# Editing a minibinder against a GlcG/HbpS protein

The binder covers an exposed strand, with its neighboring loops and helices, on a GlcG/HbpS family heme-binding protein from Rhodococcus. All structures and binding effects here are computed, not measured.

Target: MTHPSALPHEERETLTYLASSLELSTDALNTMIRAATDCAAAAGSTVSVHVVDSSAVSVAYIKMHGAHQGSGALAHDKAWTTASFGGRGTEELGDWLATVDQPTRDAILRRPRFTILPGGVPIWDGEVLVGAVGVSGGPGDVDVACARAALRAIGVAENGK

Starting binder: MKDPNEALEEISEVADLLPGLEVVILFARRPGDTASFTAIDGDEEFSTTDAEEFYEYLLEKAR

Predicted structure:
């Protein structure tokens, strides 16, 4: 009769009911938020930047001086929306919503944080969704550019492959 | 321990009273980790892992 607890602790950690996940390092998070705010400053804008992980849980935030009061909440909403709906940017989700039937669109738009405002950008490492960046406070095209600058600063992609 | 998102809203409200101040938050990601809060005013910065201490710092600076 085999002993029920014969497997070492380390071997049990590699069984299929346990998995590891990728996380952005603290250094990467700091690099990302600074790159986003540097991009905003260069464009003459003031923004808030919010980064979430692949479970849409907050991991980093920066508010520039002068960013309007609502920009923090909107930056969070954009990041949350992107990570929560398949790692698709907020503009892409807006395009997708235009194609769904009215009851589906209404149900999704009633979600508390859901937004299709430009500036939510997913973070992909190959086919692995790592998180999302939300930027708010500037024009929509500037918000998106700043989110993309954050990704470029650490060499990650906004499209899953 | 206060919900980090509630702390963010309270901190953001007080920080809006402070011209020239940037606020950085790195959130706790695992049980036992702590969040960090940093106020940056030009070349000066103040950092703490205590949200209440950070809030009081902002209130004091806003006086």
């Amino acid at each position: 009769m085999t002993h029920p607890s014969a497997l070492p602790h380390e071997e049990r950690e590699t069984l299929t009911y346990l998995a590891s996940s990728l996380e952005l390092s603290t250094d990467a998070l700091n690099t990302m938020i600074r790159a986003a705010t540097d991009c905003a400053a260069a464009a003459g804008s003031t923004v808030s930047v919010h980064v979430v992980d692949s479970s849409a849980v907050s991991v980093a935030y920066i508010k520039m001086h002068g960013a309007h009061q609502g920009s923090g909440a909107l930056a969070h909403d954009k990041a949350w929306t992107t990570a929560s709906f398949g790692g698709r940017g907020t503009e892409e989700l807006g395009d997708w919503l235009a194609t769904v039937d009215q009851p589906t669109r209404d149900a999704i738009l009633r979600r508390p944080r859901f937004t299709i405002l430009p500036g939510g950008v997913p973070i992909w490492d190959g086919e692995v969704l790592v998180g999302a960046v939300g930027v708010s406070g500037g024009p929509g095209d500037v918000d998106v550019a700043c989110a993309r600058a954050a990704l470029r600063a650490i060499g990650v992609a906004e499209n899953g492959k | 321990m206060k919900d980090p998102n509630e702390a963010l809203e309270e901190i953001s409200e007080v920080a809006d009273l402070l011209p020239g101040l940037e606020v950085v938050i790195l959130f706790a990601r695992r049980p036992g980790d702590t969040a960090s809060f940093t106020a940056i005013d030009g070349d000066e910065e103040f950092s703490t892992t205590d949200a209440e201490e950070f809030y009081e710092y902002l209130l004091e600076k806003a006086r």

The binder's first strand pairs with target V59 to K63, and its first helix lies alongside. Each design edits the template, meaning the best binder so far.

## Design 1

Q: Consider S to I at position 12, L to F at 26 and R to Q at 29. Do they raise, lower or preserve predicted binding?

A: They raise it, and this becomes the template. Helix residue I12 rests on target Y61 and G72, where serine only grazed Y61. Strand residue F26 reaches beyond target A60 to T26, L29, N30 and I33. Loop residue Q29 retains arginine's hydrogen bond to target L24's backbone. Added nonpolar burial probably helps, though no edit is isolated.

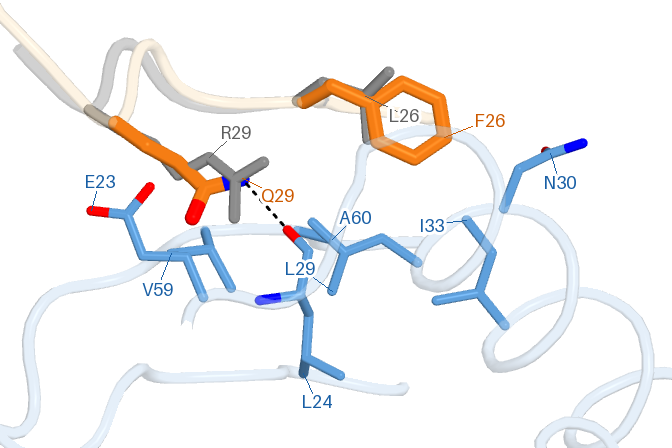
L to F at 26 and R to Q at 29 near target L24, I33 and A60, with old side chains gray, new ones orange and target residues blue. The close-ups each come from a single predicted structure, whose polar contacts are dashed; a bond that most other predictions lack is treated as absent in the text.

## Design 2

Q: After E to R at position 22, Q to L at 29 and R to Y at 30, is modelled binding more or less avid?

A: Far less, it seems. Strand residue 22 loosens against target I62. In the loop, leucine cannot hydrogen-bond to target L24, and tyrosine forfeits the salt bridge to target E23.

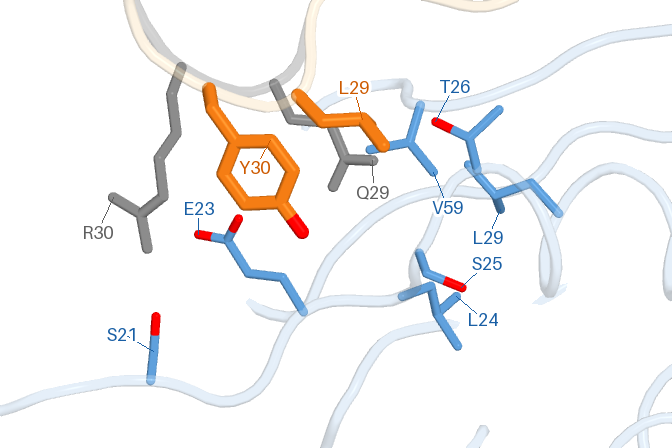
Q to L at 29 and R to Y at 30 near target E23 and L24.

## Design 3

Q: Could V to D at position 23, I to M at 25 and F to Y at 27 boost predicted avidity?

A: No, it likely falls sharply. Strand pairing survives, but D23 leaves target Y61, and loop residue Y27 leaves target A60. Charge beside an aromatic ring may be costly.

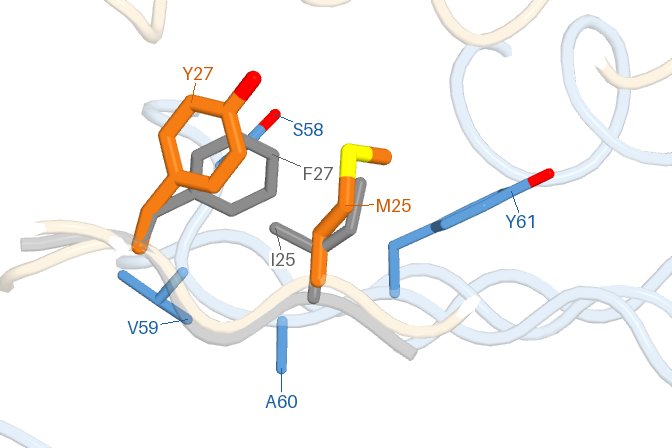
I to M at 25 and F to Y at 27 near target V59 and Y61.

## Design 4

Q: Consider V to S at position 24, I to L at 25 and R to I at 30. What happens to predicted binding?

A: It drops. S24 and L25 still meet target I62 and Y61, but serine and leucine favor strands less than their predecessors. The salt bridge to target E23 also disappears.

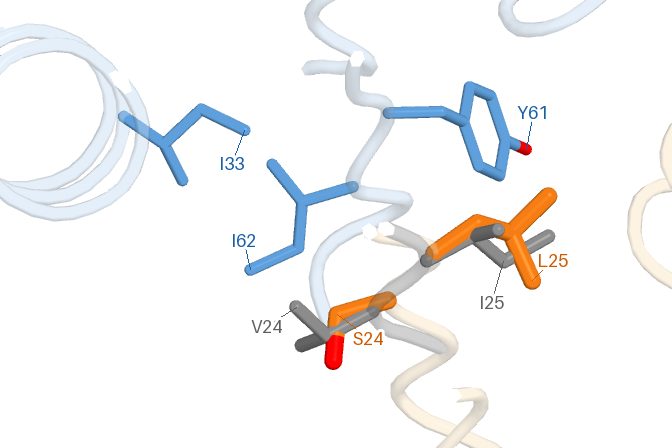
V to S at 24 and I to L at 25 near target Y61 and I62.

## Design 5

Q: After E to Y at position 9 and Q to M at 29, is modelled binding more or less avid?

A: Less, it seems. Helix residue 9 trades its salt bridge to target R113 for contacts with target H76 and D77. M29 cannot make glutamine's hydrogen bond.

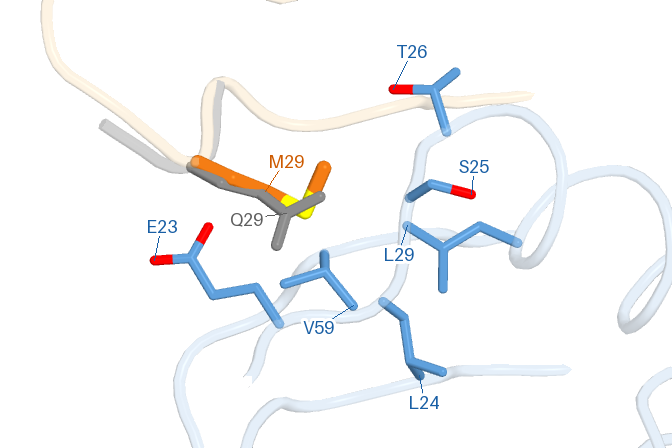
Q to M at 29 near target L24, L29 and V59.

## Design 6

Q: Could E to M at position 22 and Q to Y at 29 boost predicted avidity?

A: No, it likely declines. M22 still touches target I62, while Y29 loses the bond to target L24, a recurring suspect.

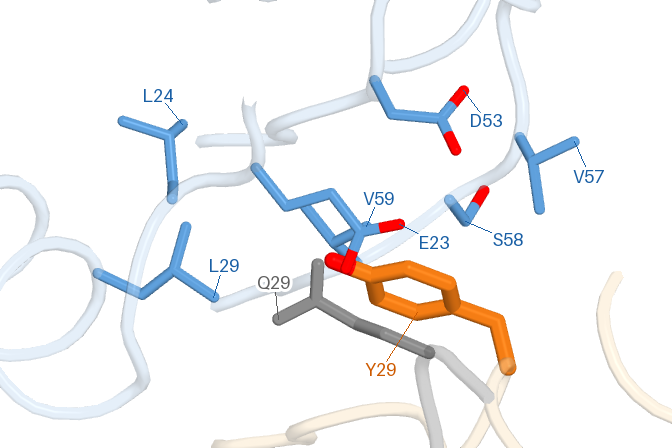
Q to Y at 29 near target E23, L24 and V59.

## Design 7

Q: Consider E to W at position 9 and L to Q at 17. Do they raise, lower or preserve predicted binding?

A: They roughly preserve it, so the template stays. W9 lies against target A73, H76 and R113, perhaps offsetting the lost salt bridge. Helix residue 17 now only brushes target Q69.

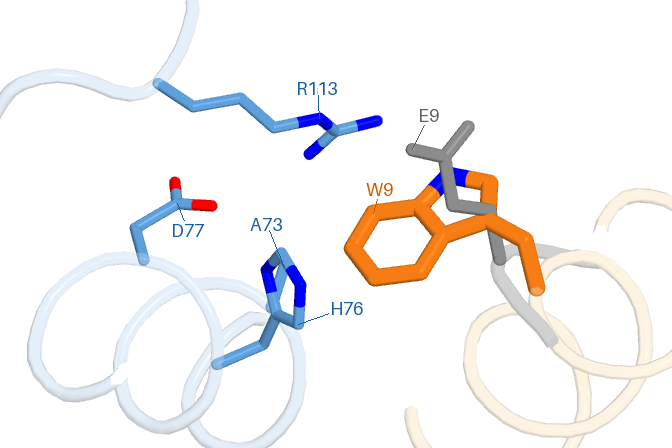
E to W at 9 near target A73, H76 and R113.

## Design 8

Q: After E to D at position 22, F to I at 26 and F to H at 27, is modelled binding more or less avid?

A: Less, it seems. D22 gains a hydrogen bond to target H65, but I26 loses target T26, I33 and A60, and H27 loses target S58 and A60. Smaller side chains probably underfill this patch.

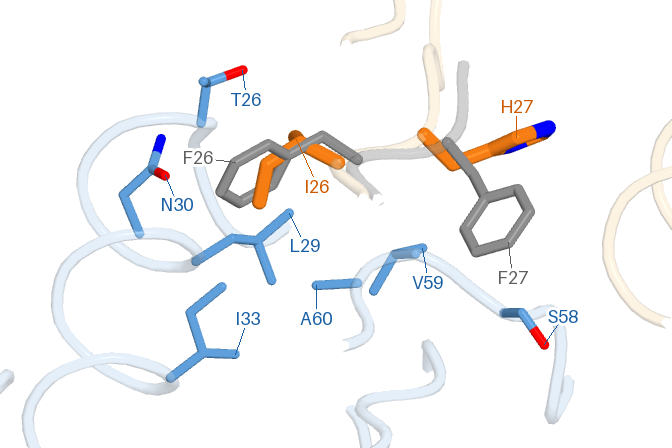
F to I at 26 and F to H at 27 near target I33, S58 and A60.

## Design 9

Q: Could L to S at position 18, E to W at 22 and R to P at 30 boost predicted avidity?

A: No, it likely decreases. W22 spreads over target T37, I62, M64 and H65, apparently not enough to compensate: loop residue 18 loses its backbone bond to target K63, and P30 abandons target E23.

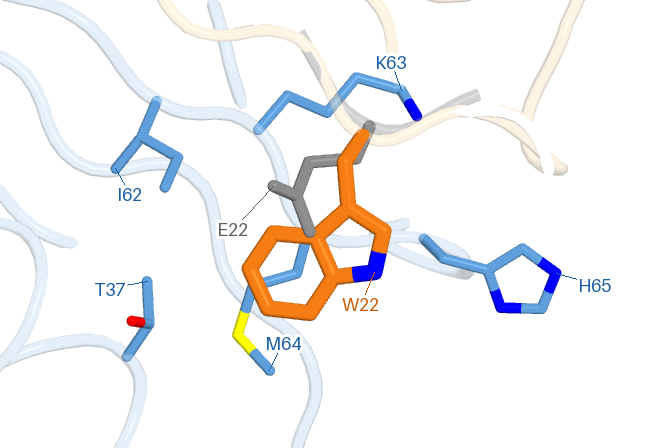
E to W at 22 near target T37, I62 and H65.

## Design 10

Q: Consider L to H at position 8 and I to P at 25. What happens to predicted binding?

A: It plunges, and the binder cannot be placed reliably. In the template, helix residue L8 touches target H50 and I25 pairs with target Y61. Proline lacks an amide hydrogen, so it plausibly disrupts that pairing.

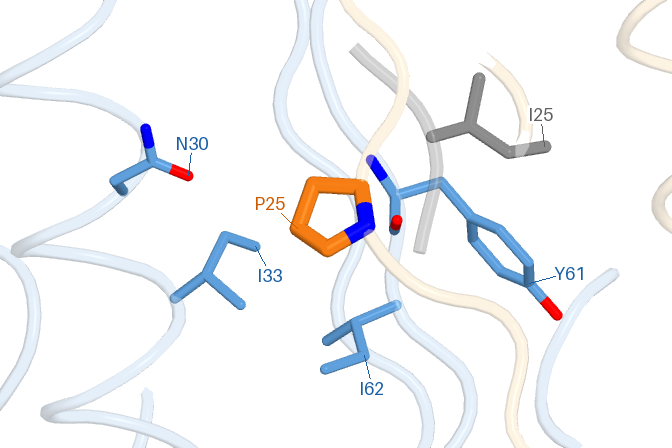
I to P at 25 near target Y61 and I62.

## Design 11

Q: After V to W at position 23 and R to H at 30, is modelled binding more or less avid?

A: Less, it seems. W23 keeps valine's contacts, but binder I12 leaves target Y61 and G72, suggesting crowding. H30 reduces the salt bridge with target E23 to a hydrogen bond.

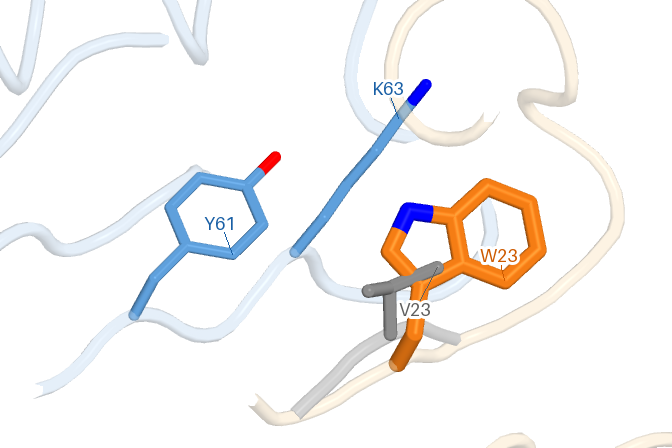
V to W at 23 near target Y61 and K63.

## Design 12

Q: Could P to N at position 4 and L to A at 8 boost predicted avidity?

A: Yes, likely by a lot, and this becomes the template. Proline made no lasting contact; N4, early in the helix, touches target V57 and hydrogen-bonds to target S58's backbone. Binder N5 gains bonds to target A56 and S58. A8 only skims target H50, and its smallness may let the helix approach.

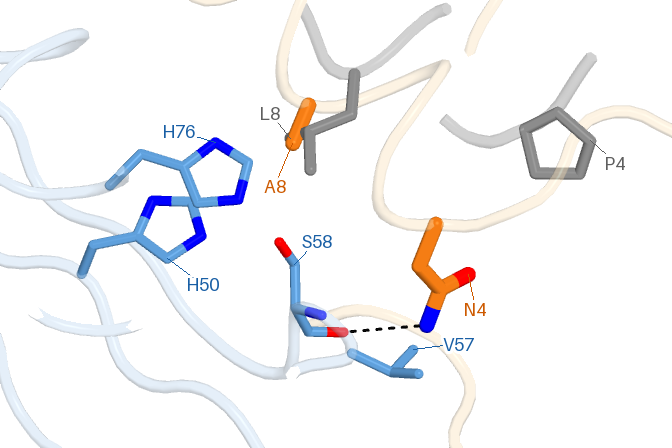
P to N at 4 and L to A at 8 near target H50, V57 and S58.

## Design 13

Q: Consider A to R at position 8, L to R at 17 and L to M at 21. Do they raise, lower or preserve predicted binding?

A: They lower it. R8 bonds to target S58 while binder N4 loses its hold, perhaps displaced. R17 loosens from target Q69; loop residue M21 keeps its backbone bond to target K63.

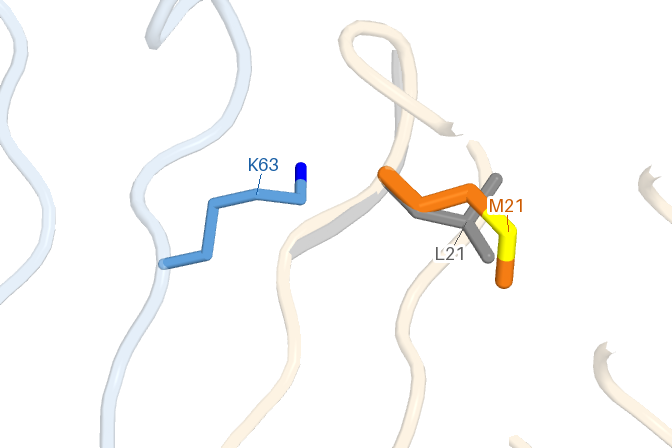
L to M at 21 near target K63.

## Design 14

Q: After E to F at position 9 and R to G at 30, is modelled binding more or less avid?

A: Less, it seems. F9 touches target H76, but the salt bridges to target R113 and E23 vanish, as do binder N4's contacts.

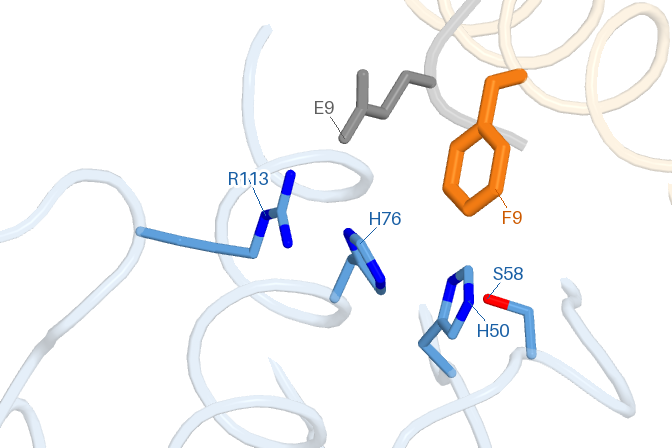
E to F at 9 near target H76 and R113.

## Design 15

Q: Could N to D at position 5, A to L at 8 and L to I at 18 boost predicted avidity?

A: No, it likely falls steeply. I18 retains its bond to target K63, but D5 and N4 both disengage from target S58. Aspartate's side chain cannot donate hydrogen bonds, and leucine may hold the helix away.

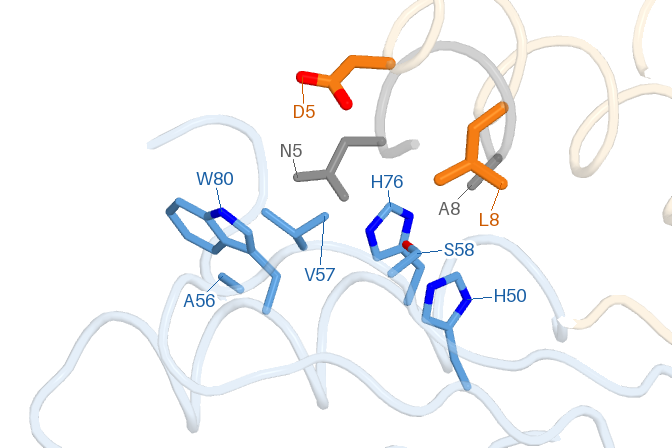
N to D at 5 and A to L at 8 near target A56 and S58.

## Design 16

Q: Consider D to Q at position 16 and V to I at 23. What happens to predicted binding?

A: It holds about level, so the template stays. Helix residue 16 loses its hydrogen bonds to the backbone of target G70, G72 and A73, while I23 adds side-chain contact with target K63. The effects may cancel, or both be small.

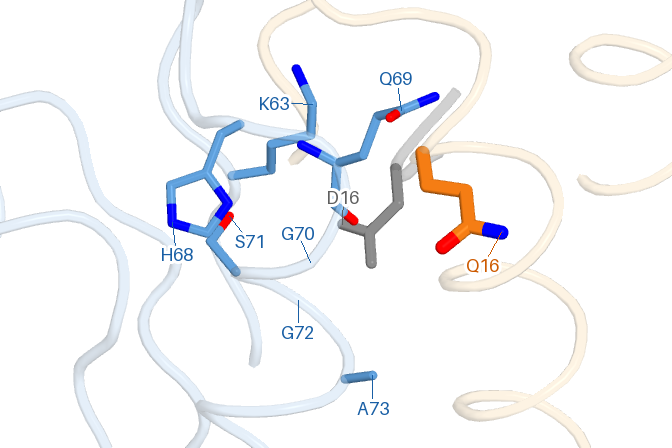
D to Q at 16 near target Q69, G70 and G72.

## Design 17

Q: After P to F at position 19 and F to L at 27, is modelled binding more or less avid?

A: Less, it seems. Loop residue F19 adds target H68 and Q69, and L27 keeps phenylalanine's partners. Binder N4 slips slightly, but the contacts offer no clear explanation.

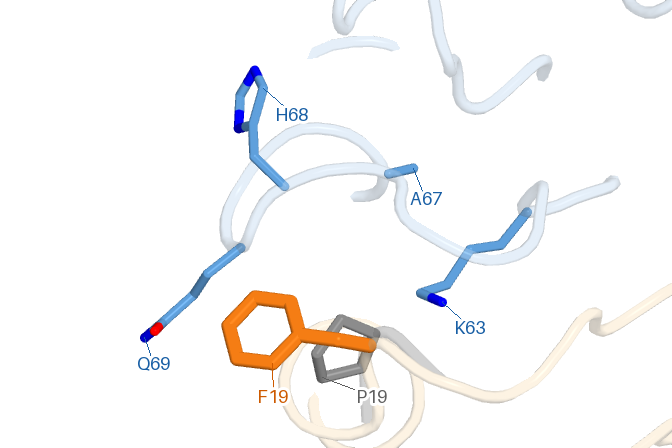
P to F at 19 near target H68 and Q69.

## Design 18

Q: Could N to I at position 4, V to Y at 23 and F to H at 27 boost predicted avidity?

A: No, it likely collapses, leaving no trustworthy binding arrangement. Losing a polar group near target S58, adding bulk beside target Y61 and shrinking the ring at target V59 could each contribute.

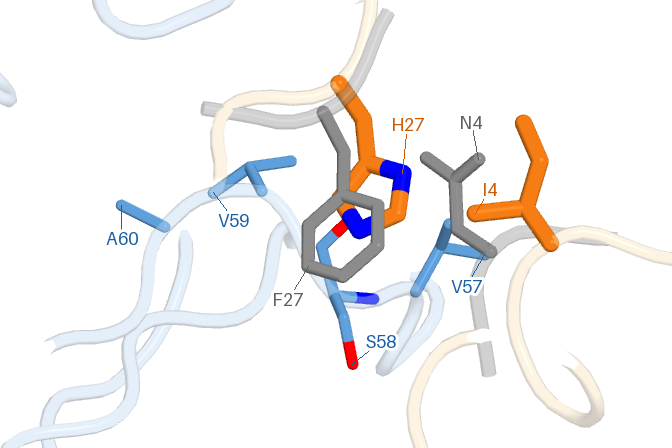
N to I at 4 and F to H at 27 near target S58 and V59.

## What the target wants

Design 12 is best overall, with far stronger predicted binding than the start. It carries N4, A8, I12, F26 and Q29.

Final binder: MKDNNEAAEEIIEVADLLPGLEVVIFFAQRPGDTASFTAIDGDEEFSTTDAEEFYEYLLEKAR

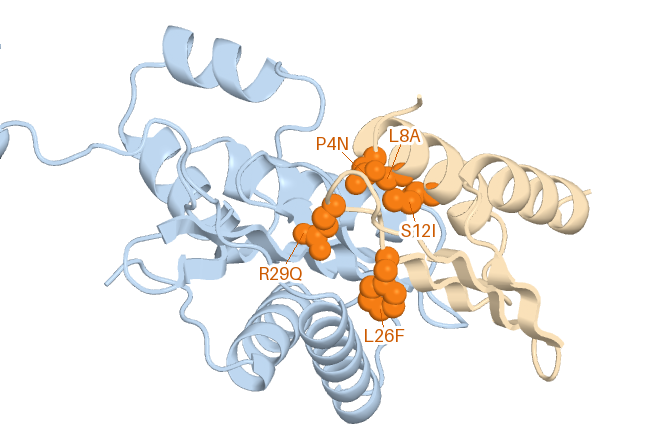
The final complex, target pale blue and binder pale orange, with side chains changed from the start as orange spheres.

The predictions favor a binder strand paired with target V59 to K63, with V or I at 23, V24, I25, and phenylalanines at 26 and 27. On the binder's helix, they favor N4 and N5 bonding around target S58, a small residue at 8, and nonpolar I12 against target Y61. In its loop, they favor a hydrogen-bond donor at 29 for target L24 and arginine at 30 for target E23. Positions 9 and 16 tolerate some change.

They disfavor proline within the strand, charge or aromatic bulk at 23, and large residues at 8. Because edits come in groups, each preference remains an inference.